Target, a DinB-like domain-containing protein from Actinomycetes: MTDLLREQFDLTWALAEYHLERLTDDDLAWAPAPLHWTVHRGPDGRWTPDFPADGTEPDPVPAPTGAWIAWHLLWWWGTALDELTGVPRRDRDDVVYPGSAAGVATALRALAASWSDALGTADRDRPVGFPWPEGHDVRQMLGWANAELMKNVAELGQLRVLRGAGA

Starting design, an 84-residue minibinder: MEDPFEEFRRNARELVRELKNPGLRRLFERILRSITPAGLLRFYVRVASVLEAYFFGEFDYEEDYRVLLALGREVVRAFLRERR

Modelled complex:
Amino acid sequence: MTDLLREQFDLTWALAEYHLERLTDDDLAWAPAPLHWTVHRGPDGRWTPDFPADGTEPDPVPAPTGAWIAWHLLWWWGTALDELTGVPRRDRDDVVYPGSAAGVATALRALAASWSDALGTADRDRPVGFPWPEGHDVRQMLGWANAELMKNVAELGQLRVLRGAGA
Amino acid sequence: MEDPFEEFRRNARELVRELKNPGLRRLFERILRSITPAGLLRFYVRVASVLEAYFFGEFDYEEDYRVLLALGREVVRAFLRERR
């Protein structure tokens, strides 16, 4: 019996590993446009992201750097893992960019290991409160999260391609 | 030895013919007609969006879901073969 959600995650993670093995600090810091979102190192050494204070998305939408995408992955995927495993969801303000490509790879691989384990044991009919406040179950969250991972991994890969082409 | 992108194109075209949903088949036929190597990651994103739609009831053929997974795997295979 084939588990389609595990197959989807394995597909997602295979491409993720390809890119994580190749991402550099310079790749992650590269601004794809003058109007961009990135991460900023504060005086306390913490790396925090650009984010709209009032929740209003700017127009035009800033293009994110790879570092911003990585921080965003650590936040939303980490939150989905908390929901999947039944622990309190992390606070966005406590999620920081690790500061380096090596740190990003370490953190994302740890998430992937935990996600893979939980895929096999979670009650897929259980209601979830993230990313939707109600009306959805773990099965839908897994399908959403695996697809969002595919999209975010492709975004990281595309930034590497654009930077390599001399953009 | 065949170029990884040309192998991707050949295999993806064959897979798309197996899609039962005619809207999905037309969509992917159109995408593949004009695809270039630079578009592989955008193709992967399109596959992701359609895979997600399955869990929200936008199509219901499990066979098509398996074809979409296979299409995604062809992208990954092209990257793995290109870089060693």
């Amino acid at each position: 019996m084939t588990d389609l959600l595990r197959e989807q995650f394995d597909l997602t993670w295979a491409l993720a590993e390809y890119h994580l093995e190749r991402l550099t600090d310079d790749d992650l810091a590269w601004a794809p446009a003058p109007l961009h979102w990135t991460v900023h190192r504060g005086p306390d050494g913490r790396w925090t992201p650009d984010f709209p204070a009032d929740g209003t998305e700017p127009d035009p939408v800033p293009a994110p750097t790879g570092a911003w995408i990585a921080w965003h992955l650590l936040w939303w995927w980490g939150t989905a893992l908390d929901e999947l495993t039944g622990v309190p969801r992390r606070d966005r303000d406590d999620v920081v960019y690790p500061g380096s490509a090596a740190g990003v790879a370490t953190a994302l691989r740890a998430l992937a290991a935990s996600w893979s384990d939980a895929l096999g044991t979670a009650d897929r009919d259980r209601p979830v409160g993230f990313p939707w406040p109600e009306g959805h179950d773990v099965r839908q969250m897994l399908g959403w999260a695996n697809a969002e991972l595919m999209k975010n991994v492709a975004e990281l890969g595309q930034l590497r391609v654009l930077r390599g082409a001399g953009a | 030895m065949e170029d990884p992108f040309e192998e991707f194109r050949r295999n993806a075209r064959e897979l798309v013919r197996e899609l039962k949903n005619p809207g999905l088949r037309r969509l992917f036929e159109r995408i593949l007609r004009s695809i270039t190597p630079a578009g592989l990651l955008r193709f992967y994103v399109r596959v992701a969006s359609v895979l997600e739609a399955y869990f929200f009831g936008e199509f219901d053929y499990e066979e098509d879901y398996r074809v979409l997974l296979a299409l995604g795997r062809e992208v990954v295979r092209a990257f793995l073969r290109e870089r060693r």

The site was mostly helical, joining an N-terminal stretch of the target, including L4, E7, Q8, L11, L15 and Y18, to a later stretch around W144, M150 and K151. Binder helix 3 lay mainly against the later stretch, and helix 4 ran along the N-terminal one. All structures and outcomes here were predicted computationally, and none was tested by experiment.

## Step 1: S49P

S49P was predicted to be unfavorable for binding and was dropped. In helix 3, the serine had only grazed target K151, and the proline made no lasting contact. Binder A48 also lost its contact with K151. Proline lacks the backbone NH needed for helical hydrogen bonding, so it probably disturbed the helix.

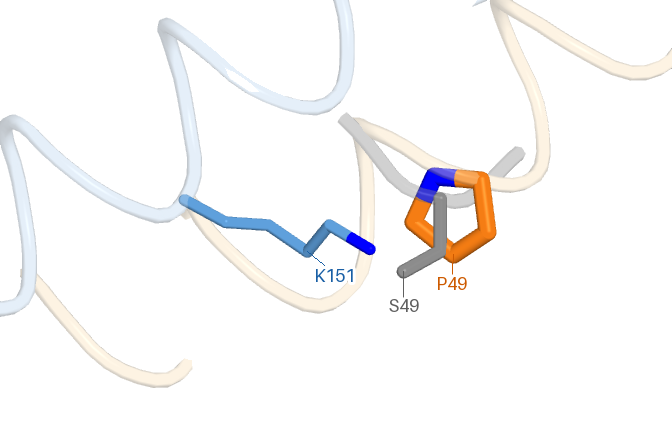
S49P beside target K151, with the old side chain in gray, the new one in orange and the target in blue. Here and below, any dashes link polar atoms that lie close in one sampled model; the description keeps to bonds found in a majority of the models.

## Step 2: V47S

Introducing V47S brought a steep decline in predicted binding, so valine stayed. Either side chain only brushed target M150, while farther along helix 3, L41 lost contact with target A154. Direct contacts explained little of the drop; a small polar serine may have weakened the hydrophobic packing that supported the helix.

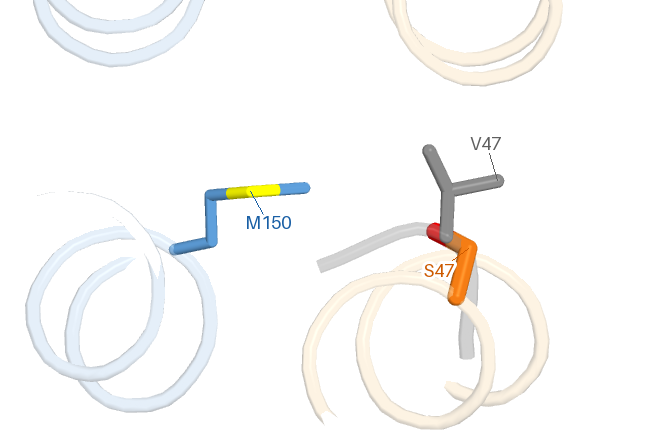
V47S beside target M150.

## Step 3: L41F+L80V

The modelled grip of the L41F+L80V variant loosened, and neither edit was kept. In helix 3, F41 met target A154, G157 and Q158 as leucine had, and position 80 in helix 4 still only skimmed target Y18. These contacts did not explain the loss, and neither edit could be singled out.

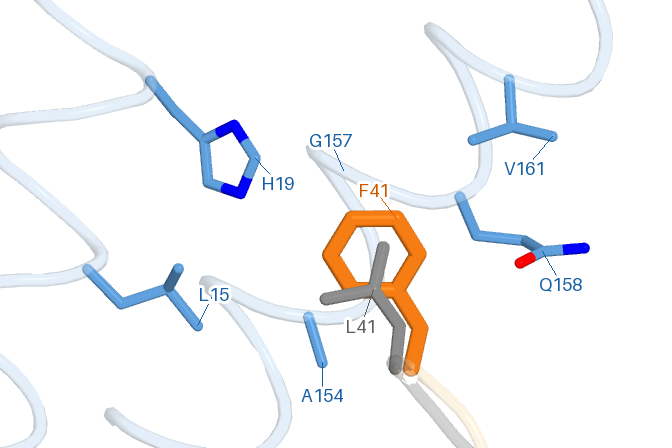
L41F among target L15, H19, A154, G157, Q158 and V161.

## Step 4: R42S

With R42S in place, the binder roughly matched the current lead, still the starting design, in predicted binding. Neither residue at this helix 3 position engaged the target consistently, which suggested that the charge mattered little. The edit was not carried forward.

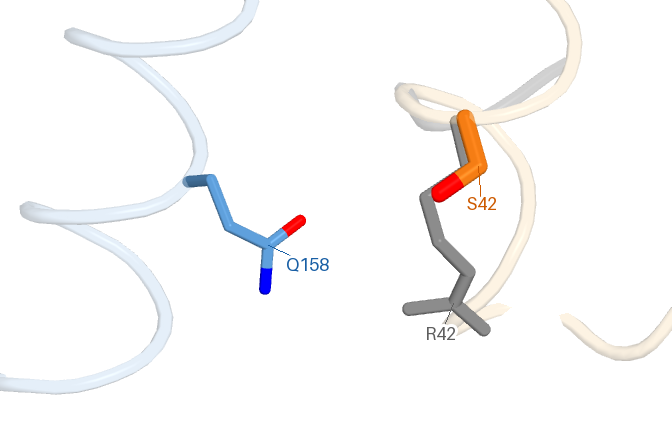
R42S near target Q158.

## Step 5: L51M

Making L51M left predicted binding essentially untouched, and leucine was retained. Methionine kept the contact from helix 3 to target M150 and also reached Q8, while other contacts came and went. The position appeared to accept either of these similarly sized hydrophobic side chains.

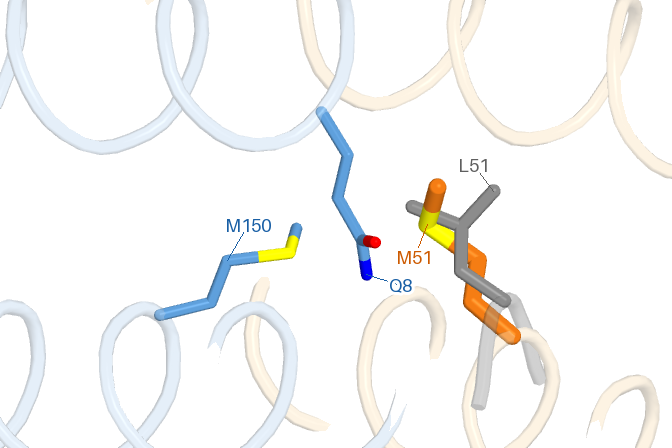
L51M with target Q8 and M150.

## Step 6: Y44F

Predicted affinity improved with Y44F, and this variant became the current lead. Removing the hydroxyl cost a hydrogen bond from helix 3 to the backbone of target L11, but the ring stayed against L11, L15 and M150. Binder L69 and V76 also gained contact with target L11. This largely nonpolar patch may have suited a plain ring because burying a hydroxyl cost more than its hydrogen bond repaid.

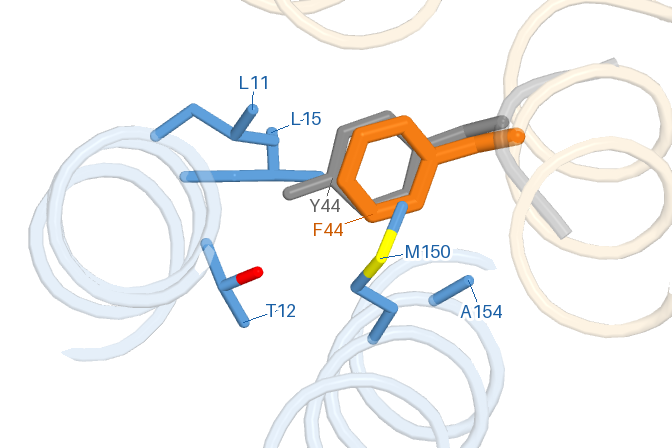
Y44F among target L11, T12, L15, M150 and A154.

## Step 7: R73I

R73I was strongly unfavorable for predicted binding and was discarded. From helix 4, arginine had formed a salt bridge with target E7 and rested against L11. Isoleucine preserved only the nonpolar contact, making the lost charge pair the likeliest cause, although contacts elsewhere slipped too.

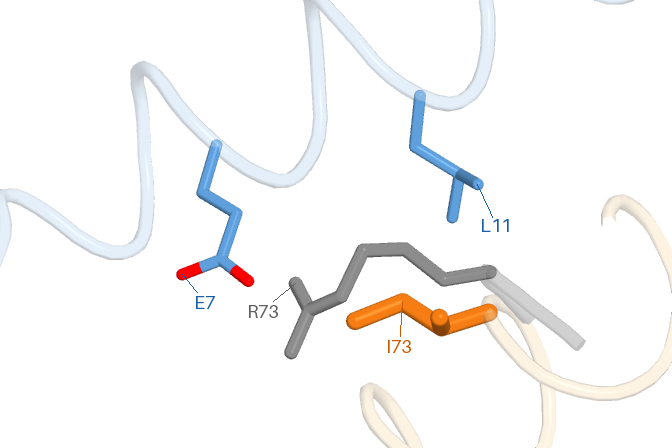
R73I with target E7 and L11.

## Step 8: F79Y+L80I

Introducing F79Y+L80I gave an improvement in computed binding, and both helix 4 edits joined Y44F in the current lead. Tyrosine kept the ring's contacts with target L15 and Y18 and added H19, a plausible neighbor for its polar tip. Isoleucine lay against target Y18, as leucine had in the Y44F design. The H19 contact may have helped, but the credit could not be divided between the edits.

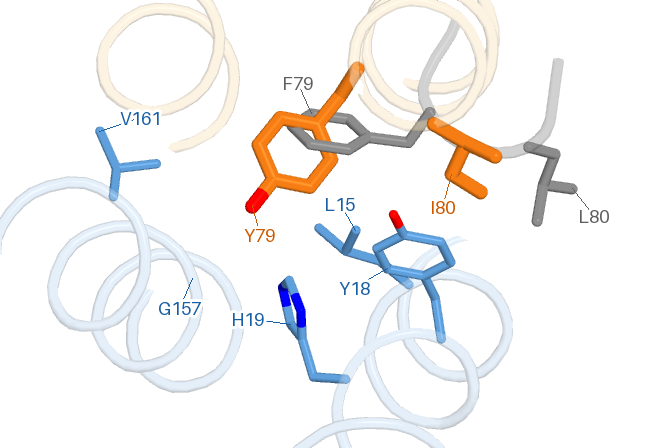
F79Y+L80I with target L15, Y18, H19, G157 and V161.

## Step 9: G72Q

The predicted grip of the G72Q variant tightened, and it became the current lead. Glycine in helix 4 had scarcely reached target L11. Glutamine lay against target L11 and M150 and formed hydrogen bonds to T12 and the backbone of Q8. It seemed to fill a gap between the two stretches of the site while finding partners for its amide. Elsewhere, binder F55 and F56 gained contact with target W144, and F44 lost contact with target L11.

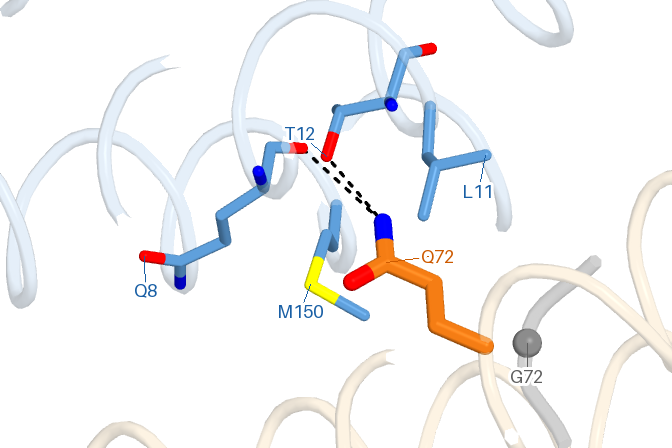
G72Q among target Q8, L11, T12 and M150.

## Step 10: F44M+E52F

With F44M+E52F in place, the binder was predicted to underperform the current lead by a wide margin, and the pair was dropped. M44 still met target L15 and M150. F52 lay against target W144 and A147, removing the glutamate's charge from near target E148 but also sacrificing its salt bridge with K151. Losing that bridge, losing the ring at position 44, or both could have been responsible.

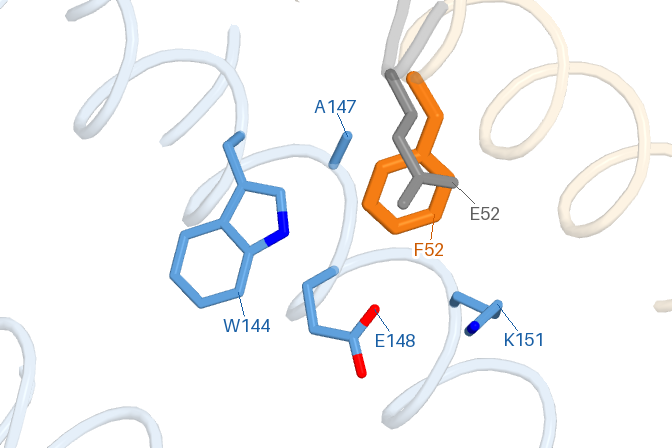
E52F with target W144, A147, E148 and K151.

## Step 11: R73D

Making R73D severely compromised predicted binding, so arginine stayed. Aspartate still touched target L11, but it lost the salt bridge and brought a negative charge toward target E7. Together with R73I, this suggested that the position needed a positive charge and that touching L11 was not enough.

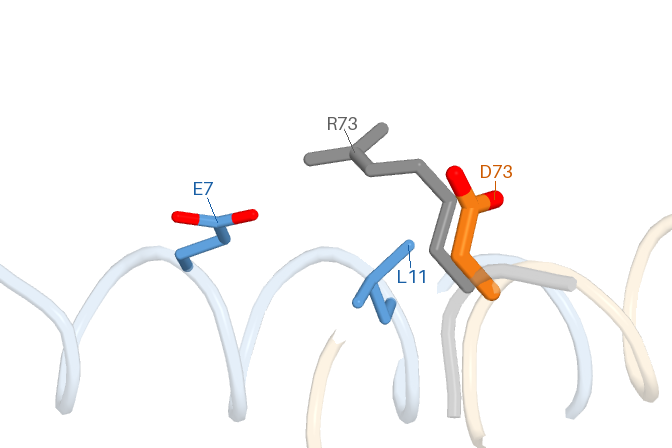
R73D with target E7 and L11.

## Step 12: L69H

Computed affinity with L69H was sharply diminished versus the current lead, and the edit was set aside. Leucine in helix 4 had nestled against target L4, E7 and Q8, whereas histidine held only E7 and Q8. Binder Y65 also lost its hydrogen bond to the backbone of target L4. A flat, polar ring probably fitted this space less well than an aliphatic chain.

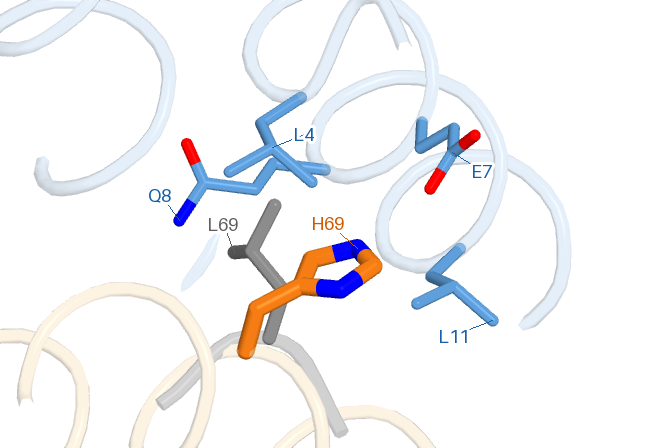
L69H among target L4, E7, Q8 and L11.

## Step 13: F55Q

F55Q was predicted to be highly unfavorable for binding and was not kept. The helix 3 phenylalanine had spanned target L5, G143 and W144, while glutamine reached only G143. Glycine leaves room on a helix surface for a large ring, and a flexible polar side chain was probably a poor substitute there.

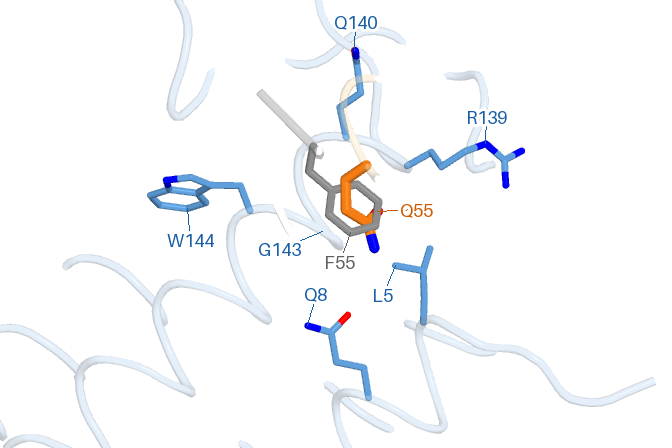
F55Q among target L5, Q8, R139, Q140, G143 and W144.

## Step 14: F55A+Y79E

Introducing F55A+Y79E produced a large decline in modelled binding, and the current lead stood. A55 kept target G143 but lost L5 and W144, and E79 kept target L15 but lost Y18 and H19. Aromatic contact was thus stripped from both binding helices. F55Q suggested that losing the ring at position 55 could account for much of the damage, leaving the cost of Y79E uncertain.

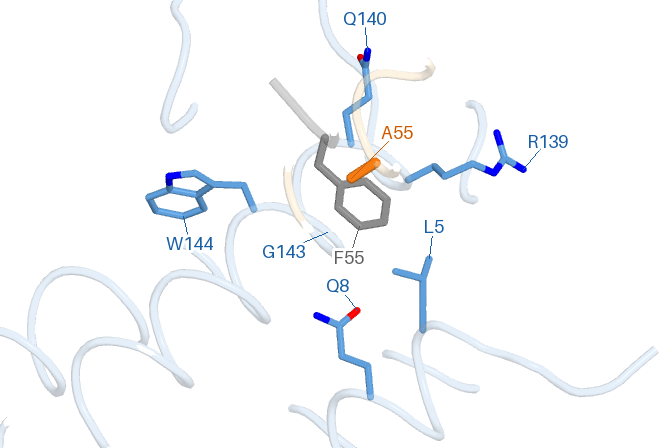
F55A among target L5, Q8, R139, Q140, G143 and W144.

## Step 15: Y54E+L69M

The computed grip of the Y54E+L69M variant loosened greatly, and both edits were discarded. Position 54 in helix 3 had no persistent target contact before or after. M69 kept target E7 and Q8 but exchanged L4 for L11. That shift may have hurt, or tyrosine may have supported the binder's own fold; the contacts did not settle which.

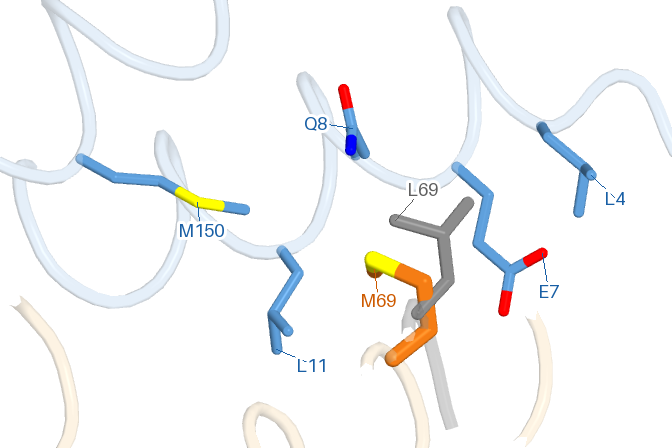
L69M among target L4, E7, Q8, L11 and M150.

## Step 16: R66K+R73I

With R66K+R73I in place, the binder fell far short of the current lead in predicted binding, and the pair was rejected. In helix 4, R66 had leaned on target L4, and R73 had paired with target E7 and touched L11. The variant could not be placed reliably on the target, so its contacts were unknown. R73I had already been damaging alone and was the likelier cause, though an effect of R66K could not be excluded.

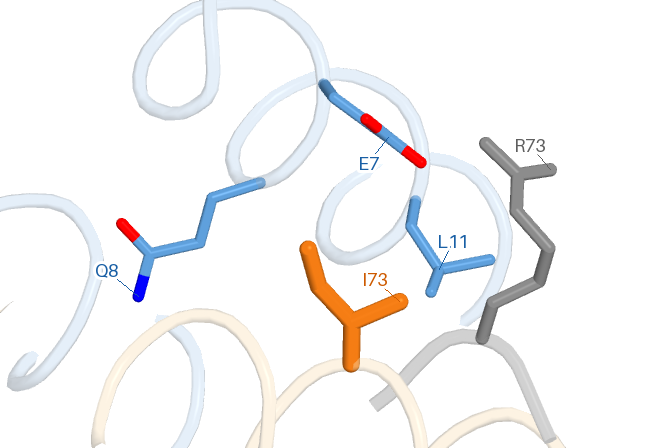
R73I with target E7, Q8 and L11.

## The resulting design and the target's preferences

The best design overall carried Y44F+G72Q+F79Y+L80I. It had a confidently modelled interface and was predicted to bind far better than the starting design.

Final sequence: MEDPFEEFRRNARELVRELKNPGLRRLFERILRSITPAGLLRFFVRVASVLEAYFFGEFDYEEDYRVLLALQREVVRAYIRERR

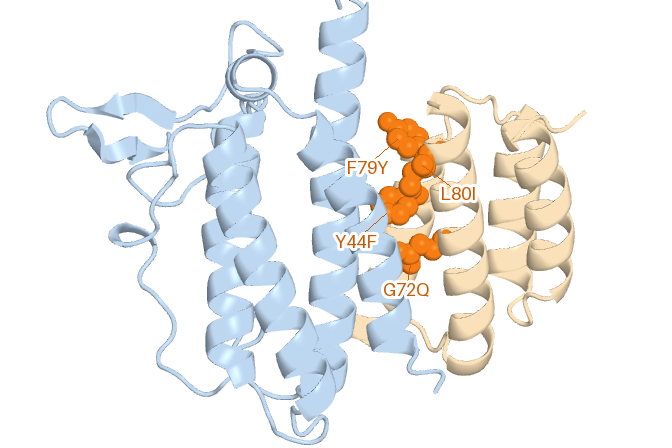
The final complex, with the target in pale blue, the binder in pale orange and the side chains changed from the start as orange spheres.

On binder helix 3, the predictions favored a largely hydrophobic face. Phenylalanine was preferred to tyrosine at position 44, against target L15 and M150, and to glutamine at position 55, across target L5, G143 and W144. Binder V47, A48 and L51 gathered around target M150, with methionine tolerated at 51. Binder L41 and F56 extended this face, and E52 paired with target K151, though none of these was edited alone.

On helix 4, the predictions favored a mix of polar and nonpolar contacts: glutamine at 72 to bond with target Q8 and T12, arginine at 73 opposite target E7, and leucine at 69 beside target L4. Binder Y79 and I80 were favored as a pair around target Y18.

The changes to avoid, as predicted, were removing or reversing the charge at 73, putting polar residues in place of V47, F55 or L69, and placing proline within helix 3. Positions 47 and 49 were sensitive even when they hardly met the target, so sparse contact did not make a position safe to change.